Designing an antibody against a winged helix-turn-helix protein

How can an antibody cover a surface that mixes positive charges, aromatic rings and polar loops? Each group that loses its surrounding water needs a suitable partner in return. That is the problem posed by this site on a winged helix-turn-helix domain-containing protein from Deinococcus malanensis.

Target sequence: MPVPTYDELLEPTVHALQDLGGQATNTEIEQRVIERLSLSEDVVREPHGTTGQTSLAYRLAWARTYLKTSGYLQRVSTGVWQLTPEGLQATTVDPAQVKQMVRN

Starting antibody Fv: VH: QVQLQQSGAELMKPGASVKISCKATGYTFTDYYMEWVKQRPGHGLEWIGEIEPYGGYIHYNEKFKGKATFTADKSSNTAYMQLSSLTSEDSAVYYCARFDFDDLTAIDYWGQGTSVTVSS VL: DIKMTQSPSSMYASLGERVTITCKASQDVERFLNWFQQKPGKSPKTLIYRSKKLEDGVPSRFSGSGSGQDYSLTISSLEYEDMGIYYCLQIFPRPMTFGSGTKLEIK

Here is the predicted structure of the unmutated complex.
Amino acid sequence: MPVPTYDELLEPTVHALQDLGGQATNTEIEQRVIERLSLSEDVVREPHGTTGQTSLAYRLAWARTYLKTSGYLQRVSTGVWQLTPEGLQATTVDPAQVKQMVRN
Amino acid sequence: QVQLQQSGAELMKPGASVKISCKATGYTFTDYYMEWVKQRPGHGLEWIGEIEPYGGYIHYNEKFKGKATFTADKSSNTAYMQLSSLTSEDSAVYYCARFDFDDLTAIDYWGQGTSVTVSS
Amino acid sequence: DIKMTQSPSSMYASLGERVTITCKASQDVERFLNWFQQKPGKSPKTLIYRSKKLEDGVPSRFSGSGSGQDYSLTISSLEYEDMGIYYCLQIFPRPMTFGSGTKLEIK
């Protein structure tokens, strides 16, 4: 099973933050997404770059950037994220719509 | 105010190694990625790779794997790049640059550059 | 790797002229594109991020536009201090790749 793409991580990221009370750290979001998607140890350990980062962590970072740019998420401080009112109310997150908002 | 202060110019012999430093001031060093960029006259700019100093994440451009090695010293807020097995192709100006992933998603500050000249 | 094609490679312009520099990506870079300036003998200085947003301290005569594969930097009224080389940079995906540069000289 491959590591989820960043667009497959958009909705799970919003839902993870909703579960966590609307604000969470990078690590808390990642752990909650792992739980929600029942990701295997192999997927979670898949490396990115040369050293020191997993593919999952890297793709989650880009998912957060896309969600911030499209208005679901905002940064509170380094490594800490908060849902916007739109993000708090979202039941679904359409990857095509998010990507269209980022591209335009 | 953010400042990236690089070490001074280096005149090197072929086959040697050189270590370039980039000292960061005016911000929390571990909150940002550090990028390394090579500039040769008439050849433009090339991204060498990046390091995230807090977690130790490193990504080398495939072209520079085996040539460049990144380290960071959190206690001195200094990033380092070592270039090994120097040849004339390594003669260039090397920049460190800060990358703001979470806010700007961009390089926002550049070091002053370090000139490396490799001669026989 | 994404190829960034800048045009023109060099140009002359007069003080007060409107100057436009273009950058074309080999694929959609989703507006994750920077513009920066390098004056002679100096280090680069970032001007524009997210294709359109001015970095703090950059004069308002600079503006960026574009989306997809096609981006431009405009100087509305050229000033002497604007002489130098201008580069675009795409940052997603890695590796980051630079445009070849545009040398802007004042006539």

All structures and effects described here come from computation, and none from experiment. Numbering is sequential along each chain. Antibody residues are marked heavy or light, and all others belong to the target. Each variant is compared with its parent, the best design up to that point, and its replacements are carried forward only where stated.

What happens when light R31N puts a small amide in CDR-L1?

Result: The replacement is predicted to be strongly beneficial and is carried forward. The arginine lies against target R103 and N104 and hydrogen bonds to the N104 backbone, whereas asparagine touches only R103. Relief of repulsion between two arginines is a plausible reason. Distant contacts also shift: heavy D102 gains a salt bridge with R75 and heavy Y57 a hydrogen bond to H48, while two backbone bonds from CDR-H3 to K68 disappear.

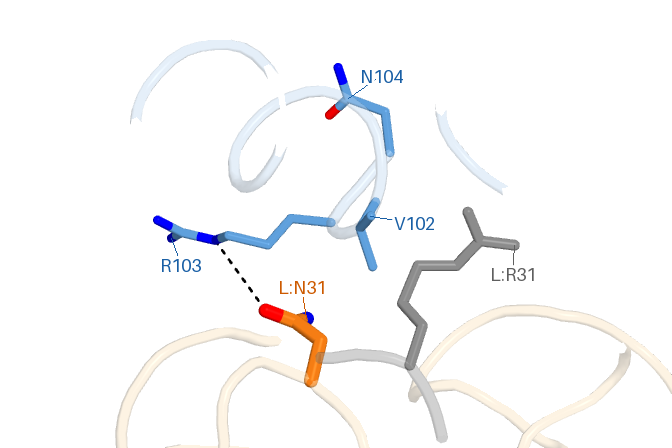
Light R31N beside target V102, R103 and N104, with the old side chain gray, the new one orange and target residues blue. Here and below, any dashes link polar atoms that lie close in one sampled model; the text goes by what most predictions agree on, which may be fewer bonds.

How do heavy Y57R in CDR-H2 and heavy T105A in CDR-H3 fare together?

Result: This variant is predicted to be strongly deleterious. In the parent, the tyrosine rests on target H48 and Q53 and hydrogen bonds to H48, while the threonine meets W62. Both replacements may remove useful surface, but the variant cannot be placed reliably on the target.

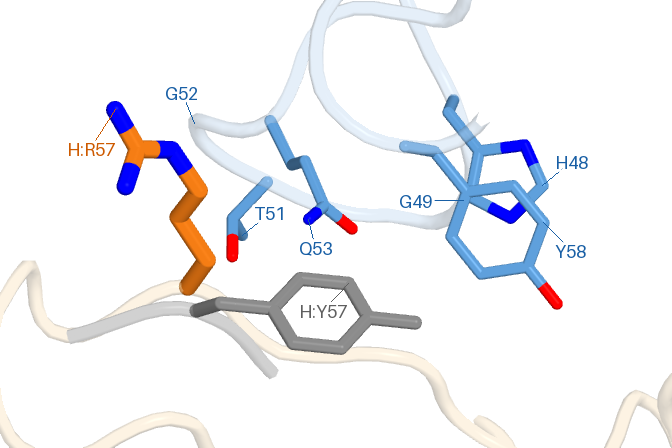
Heavy Y57R near target H48, Q53 and Y58.

What follows from heavy F101R and heavy D103E, both in CDR-H3?

Result: The pair is predicted to be deleterious. Arginine keeps the phenylalanine's contacts with target A61 and W62, and glutamate preserves the salt bridge to K68. However, the backbone bond from heavy position 101 to T65 is lost, as is the bond from heavy Y57 to H48. Burying a charge against a nonpolar patch may add to the cost.

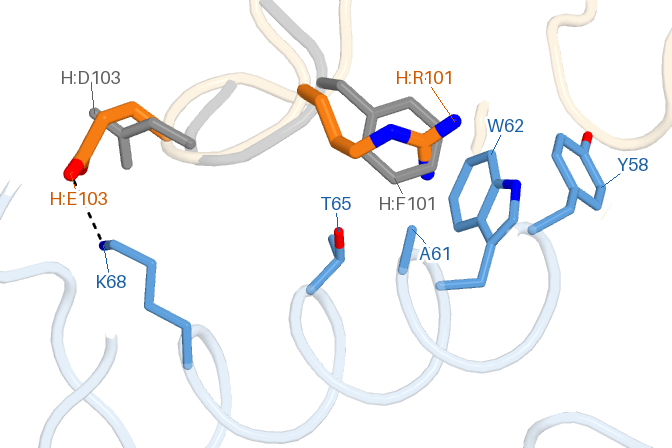
Heavy F101R and D103E with target A61, W62, T65 and K68.

What if heavy G56Y and heavy D103F add two aromatic rings?

Result: The effect is predicted to be strongly deleterious, and no dependable binding geometry emerges. The CDR-H2 glycine only grazes target T51 and G52, where tyrosine may not fit the loop's shape. Phenylalanine cannot reproduce the aspartate's salt bridge with K68. Either replacement could be responsible.

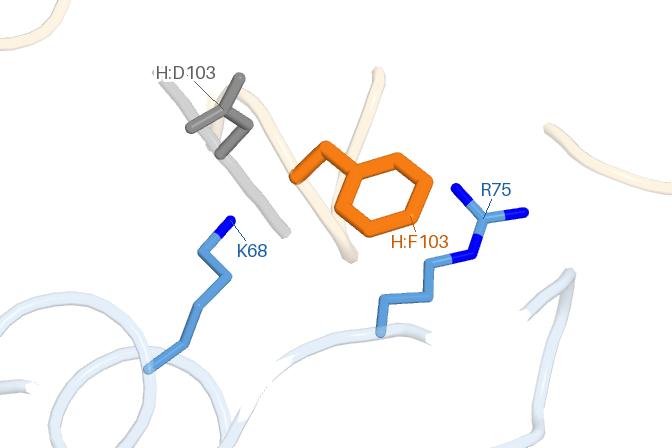
Heavy D103F near target K68 and R75.

How does CDR-L1 respond to light N31D with light F32V?

Result: Together they are predicted to be deleterious. Aspartate touches target R103 as asparagine does, without forming a salt bridge. The phenylalanine spans W62, Y66 and V102, but valine scarcely reaches Y66, and light I91 also loses contact with W62. Poorer coverage of this hydrophobic patch is the likely cause.

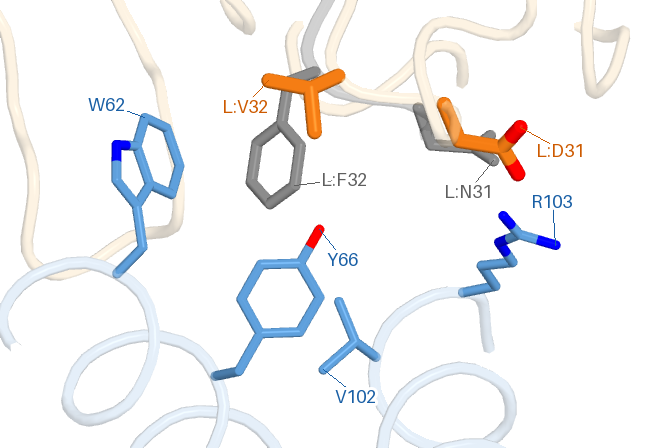
Light F32V and N31D with target W62, Y66, V102 and R103.

What comes of removing two charges through light E30A and light R50L?

Result: Their removal is predicted to be strongly deleterious. The parent's CDR-L1 glutamate hydrogen bonds to target Y6 and Y66, while its CDR-L2 arginine only brushes T69 and V102. Alanine cannot make those bonds, which suggests an explanation, although the variant's own contacts are too uncertain to read.

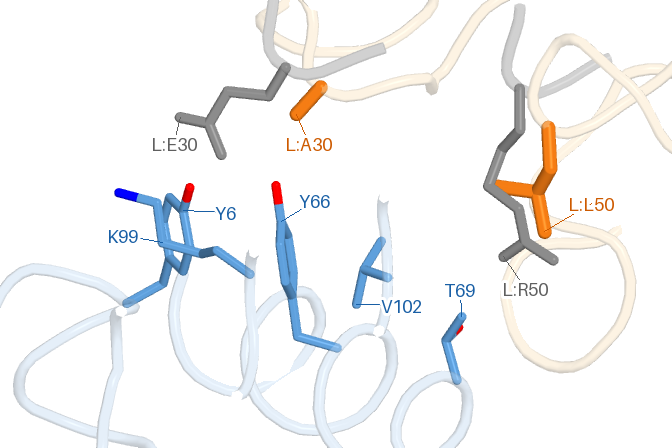
Light E30A and R50L near target Y6, Y66, T69 and V102.

What is the effect of heavy Y54G with heavy F101Y?

Result: The combination is predicted to be deleterious. Heavy position 54, in CDR-H2, has no stable target contact either way, though glycine could loosen the loop. At heavy position 101, tyrosine leaves target A61 and W62 and only skims T65 and T78, perhaps because its hydroxyl is hard to accommodate. New contacts elsewhere apparently do not compensate.

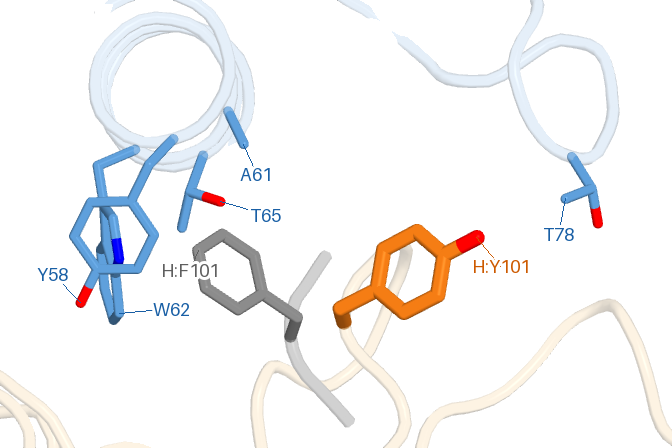
Heavy F101Y with target A61, W62, T65 and T78.

What happens when heavy F101S accompanies light Q50 in place of arginine, the replacement light R50Q?

Result: This variant is predicted to be beneficial and becomes the parent. Serine gives up the ring's contacts, while glutamine gains a hydrogen bond to target T69. Elsewhere, heavy Y33 bonds to Q53, heavy D102 bonds to N26, and heavy D100 forms a salt bridge with R75. A small side chain may let CDR-H3 settle differently, but the two contributions cannot be separated.

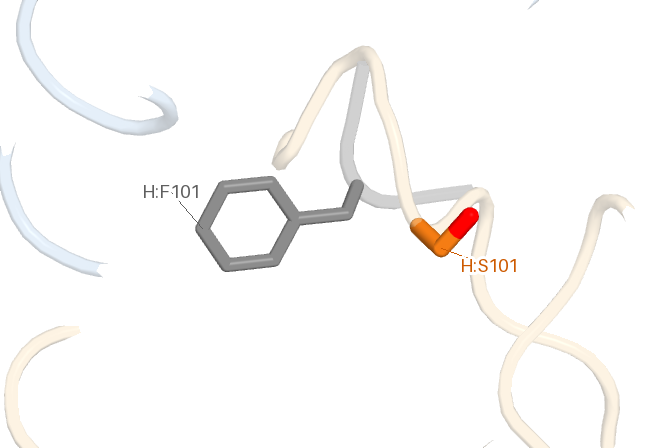
Heavy F101S, with the old binder laid onto the new pose.

How does the design respond to light K52T and light F92M?

Result: The pair is predicted to be neutral, so the parent stays. Threonine in CDR-L2 loses the lysine's hydrogen bond to the target R103 backbone. Methionine in CDR-L3 keeps contact with Y6 and W62 and adds Y66. The changes may cancel, or each may matter little.

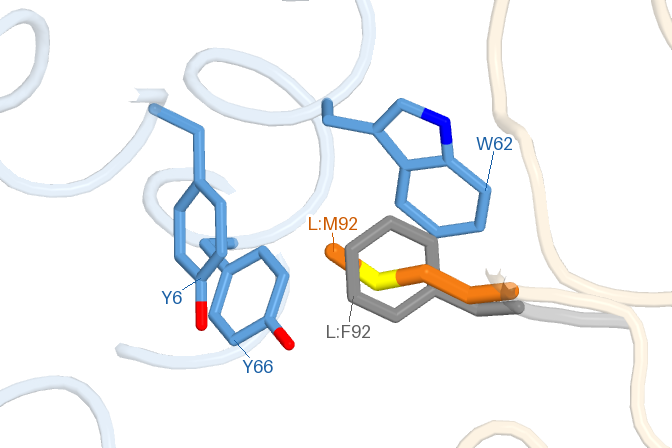
Light F92M with target Y6, W62 and Y66.

What does heavy I58Y do in CDR-H2?

Result: On its own, it is predicted to be deleterious. Isoleucine pairs its backbone with those of target T50 and T51. Tyrosine keeps the T51 pairing but bonds differently to T50, while heavy Y57 loses H48 and heavy Y33 loses its bond to Q53. The larger residue seems to gain local packing at its neighbors' expense.

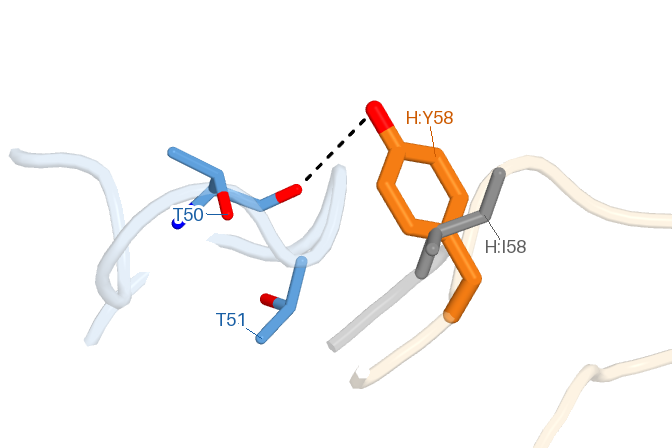
Heavy I58Y beside target T50 and T51.

What if light N31M lengthens that CDR-L1 side chain?

Result: Methionine is predicted to be neutral, and asparagine is retained. The new side chain reaches target V102 as well as R103, without evident advantage. Since a long uncharged residue is tolerated, the original arginine's drawback is probably not length alone.

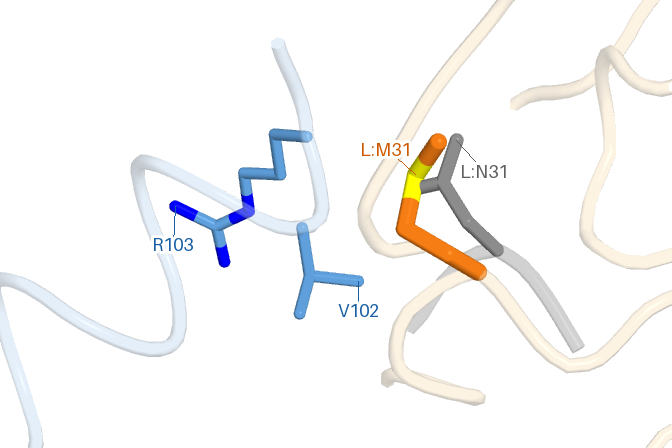
Light N31M beside target V102 and R103.

How do heavy D102Q and light N31I compare with the parent?

Result: They are predicted to be strongly deleterious. The CDR-H3 aspartate forms salt bridges with target R64 and R75 and hydrogen bonds with N26 and W81. Glutamine loses these, though it keeps a bond to the G79 backbone. Isoleucine touches V102 and R103 much as the tolerated methionine does, so the missing carboxylate is the likelier cause.

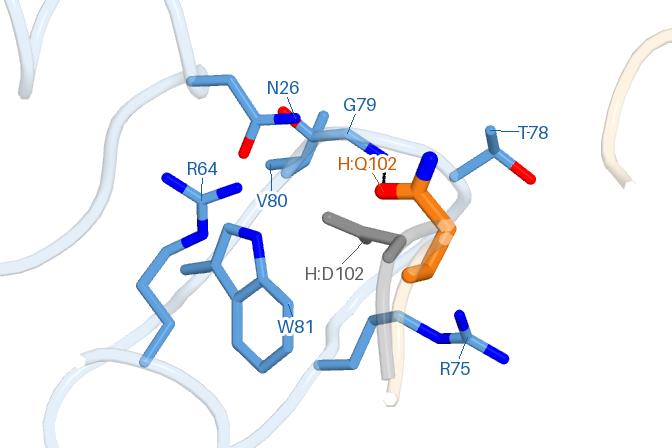
Heavy D102Q among target N26, R64, R75, G79 and W81.

What follows when heavy D100E and light F92W enlarge two side chains?

Result: This variant is predicted to be strongly deleterious. Glutamate maintains the salt bridge with target R75, and tryptophan adds Y58 to the contacts with Y6 and W62. Heavy Y57 loses its bond to H48, but the contacts do not explain so large an effect.

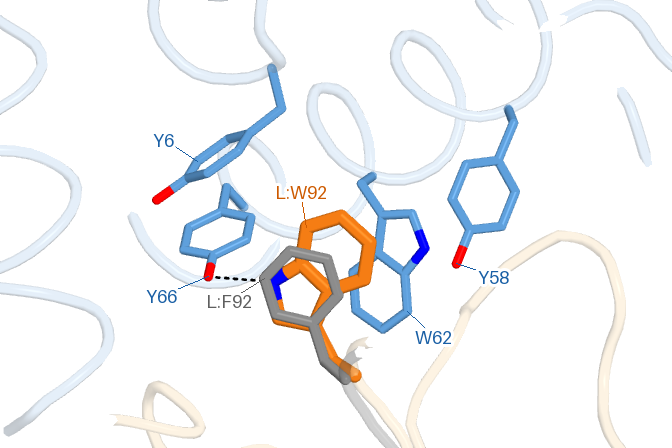
Light F92W with target Y6, Y58, W62 and Y66.

What happens if light N31R and light Q50R restore the starting arginines?

Result: The reversal is predicted to be strongly deleterious. The arginines regain hydrogen bonds to the backbones of target N104 and V102, but the glutamine's bond to T69 and that of light K52 to R103 are among the losses. This fits the idea that extra positive charge near R103 is costly.

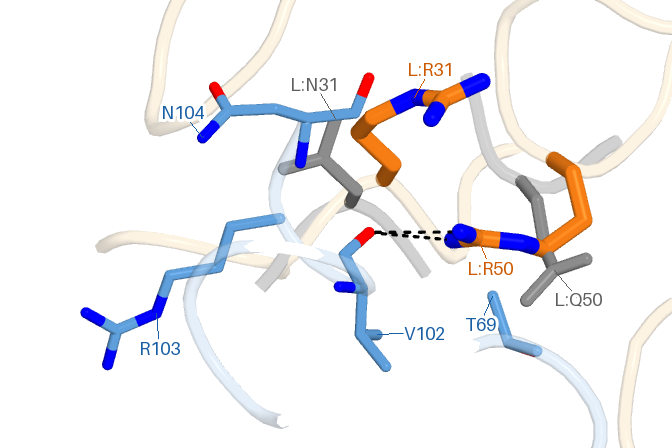
Light N31R and Q50R with target T69, V102, R103 and N104.

How does CDR-H3 respond to heavy L104Y and heavy T105I?

Result: The pair is predicted to be beneficial, and both replacements are kept. Tyrosine preserves the leucine's contacts with target A61 and W62 and its backbone bond to T65, and also reaches Y58. Isoleucine, like threonine, hardly meets T65. Broader aromatic packing is a reasonable explanation, though neither replacement is tested alone.

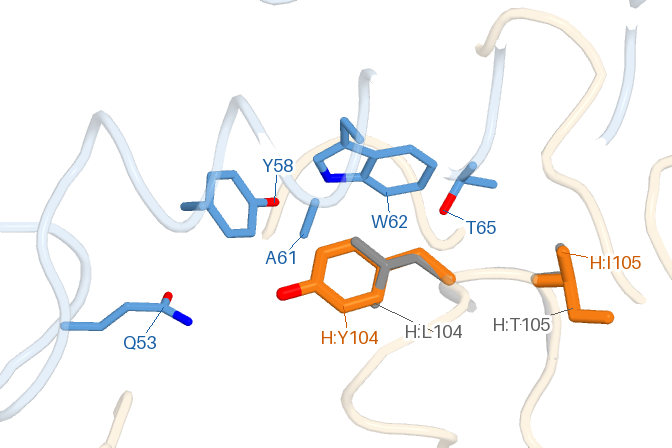
Heavy L104Y and T105I with target Y58, A61, W62 and T65.

What comes of heavy Y57F and heavy I58L in CDR-H2?

Result: Although chemically modest, they are predicted to be strongly deleterious. The parent's tyrosine lies against target H48, G52 and Q53, and its isoleucine pairs with the T50 and T51 backbone. The hydroxyl or the isoleucine's branching may support this arrangement, but no trustworthy model of the variant complex is available to tell.

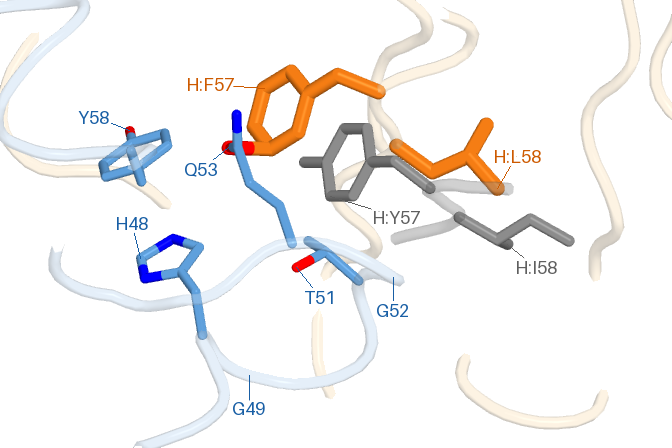
Heavy Y57F and I58L near target H48, T51, G52 and Q53.

What is the effect of heavy Y33Q with light R94Y?

Result: The combination is predicted to be strongly deleterious and leaves the antibody's placement uncertain. In the parent, the CDR-H1 tyrosine hydrogen bonds to target Q53, while the CDR-L3 arginine makes only glancing contact with Y58 and W62. Losing that bond or crowding the aromatic patch could each contribute.

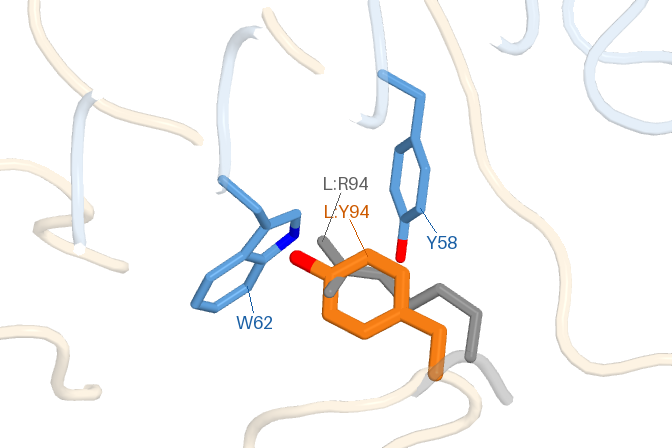
Light R94Y near target Y58 and W62.

The best design overall carries heavy F101S, L104Y and T105I with light R31N and R50Q. Relative to the start, this set is predicted to be strongly beneficial, and the interface is modelled with confidence.

Final sequence: VH: QVQLQQSGAELMKPGASVKISCKATGYTFTDYYMEWVKQRPGHGLEWIGEIEPYGGYIHYNEKFKGKATFTADKSSNTAYMQLSSLTSEDSAVYYCARFDSDDYIAIDYWGQGTSVTVSS VL: DIKMTQSPSSMYASLGERVTITCKASQDVENFLNWFQQKPGKSPKTLIYQSKKLEDGVPSRFSGSGSGQDYSLTISSLEYEDMGIYYCLQIFPRPMTFGSGTKLEIK

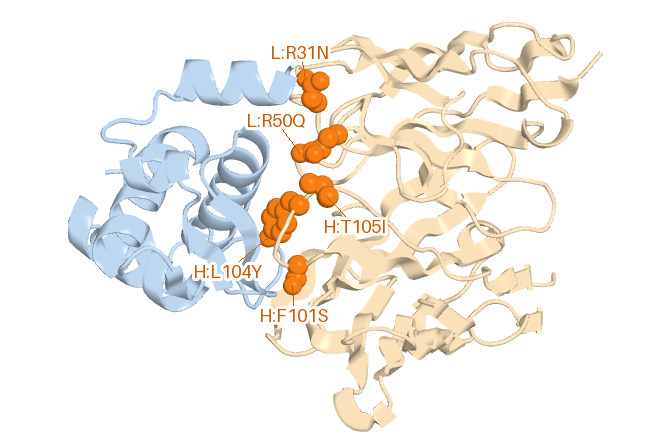
The final complex, with the target pale blue, the antibody pale orange and side chains that differ from the start as orange spheres.

Against this target, the predictions favor an acidic CDR-H3, with aspartates at heavy 100, 102 and 103 facing target R64, K68 and R75. They favor large hydrophobic side chains around target W62, supplied by heavy Y104, light F32 and light F92, where methionine also appears tolerable. Heavy Y33, Y57 and I58 hold the target loop from H48 to Q53, and light E30 bonds to target Y6 and Y66. Uncharged residues are preferred at light 31 and 50, the latter as glutamine in combination with a small serine at heavy 101.

The predictions argue against arginines at those two light positions, removal of the bonding carboxylates, shrinking light F32, and disturbing heavy 57 and 58. Extra contacts alone are a poor guide: added bulk is favored here only when the surrounding polar network stays largely intact.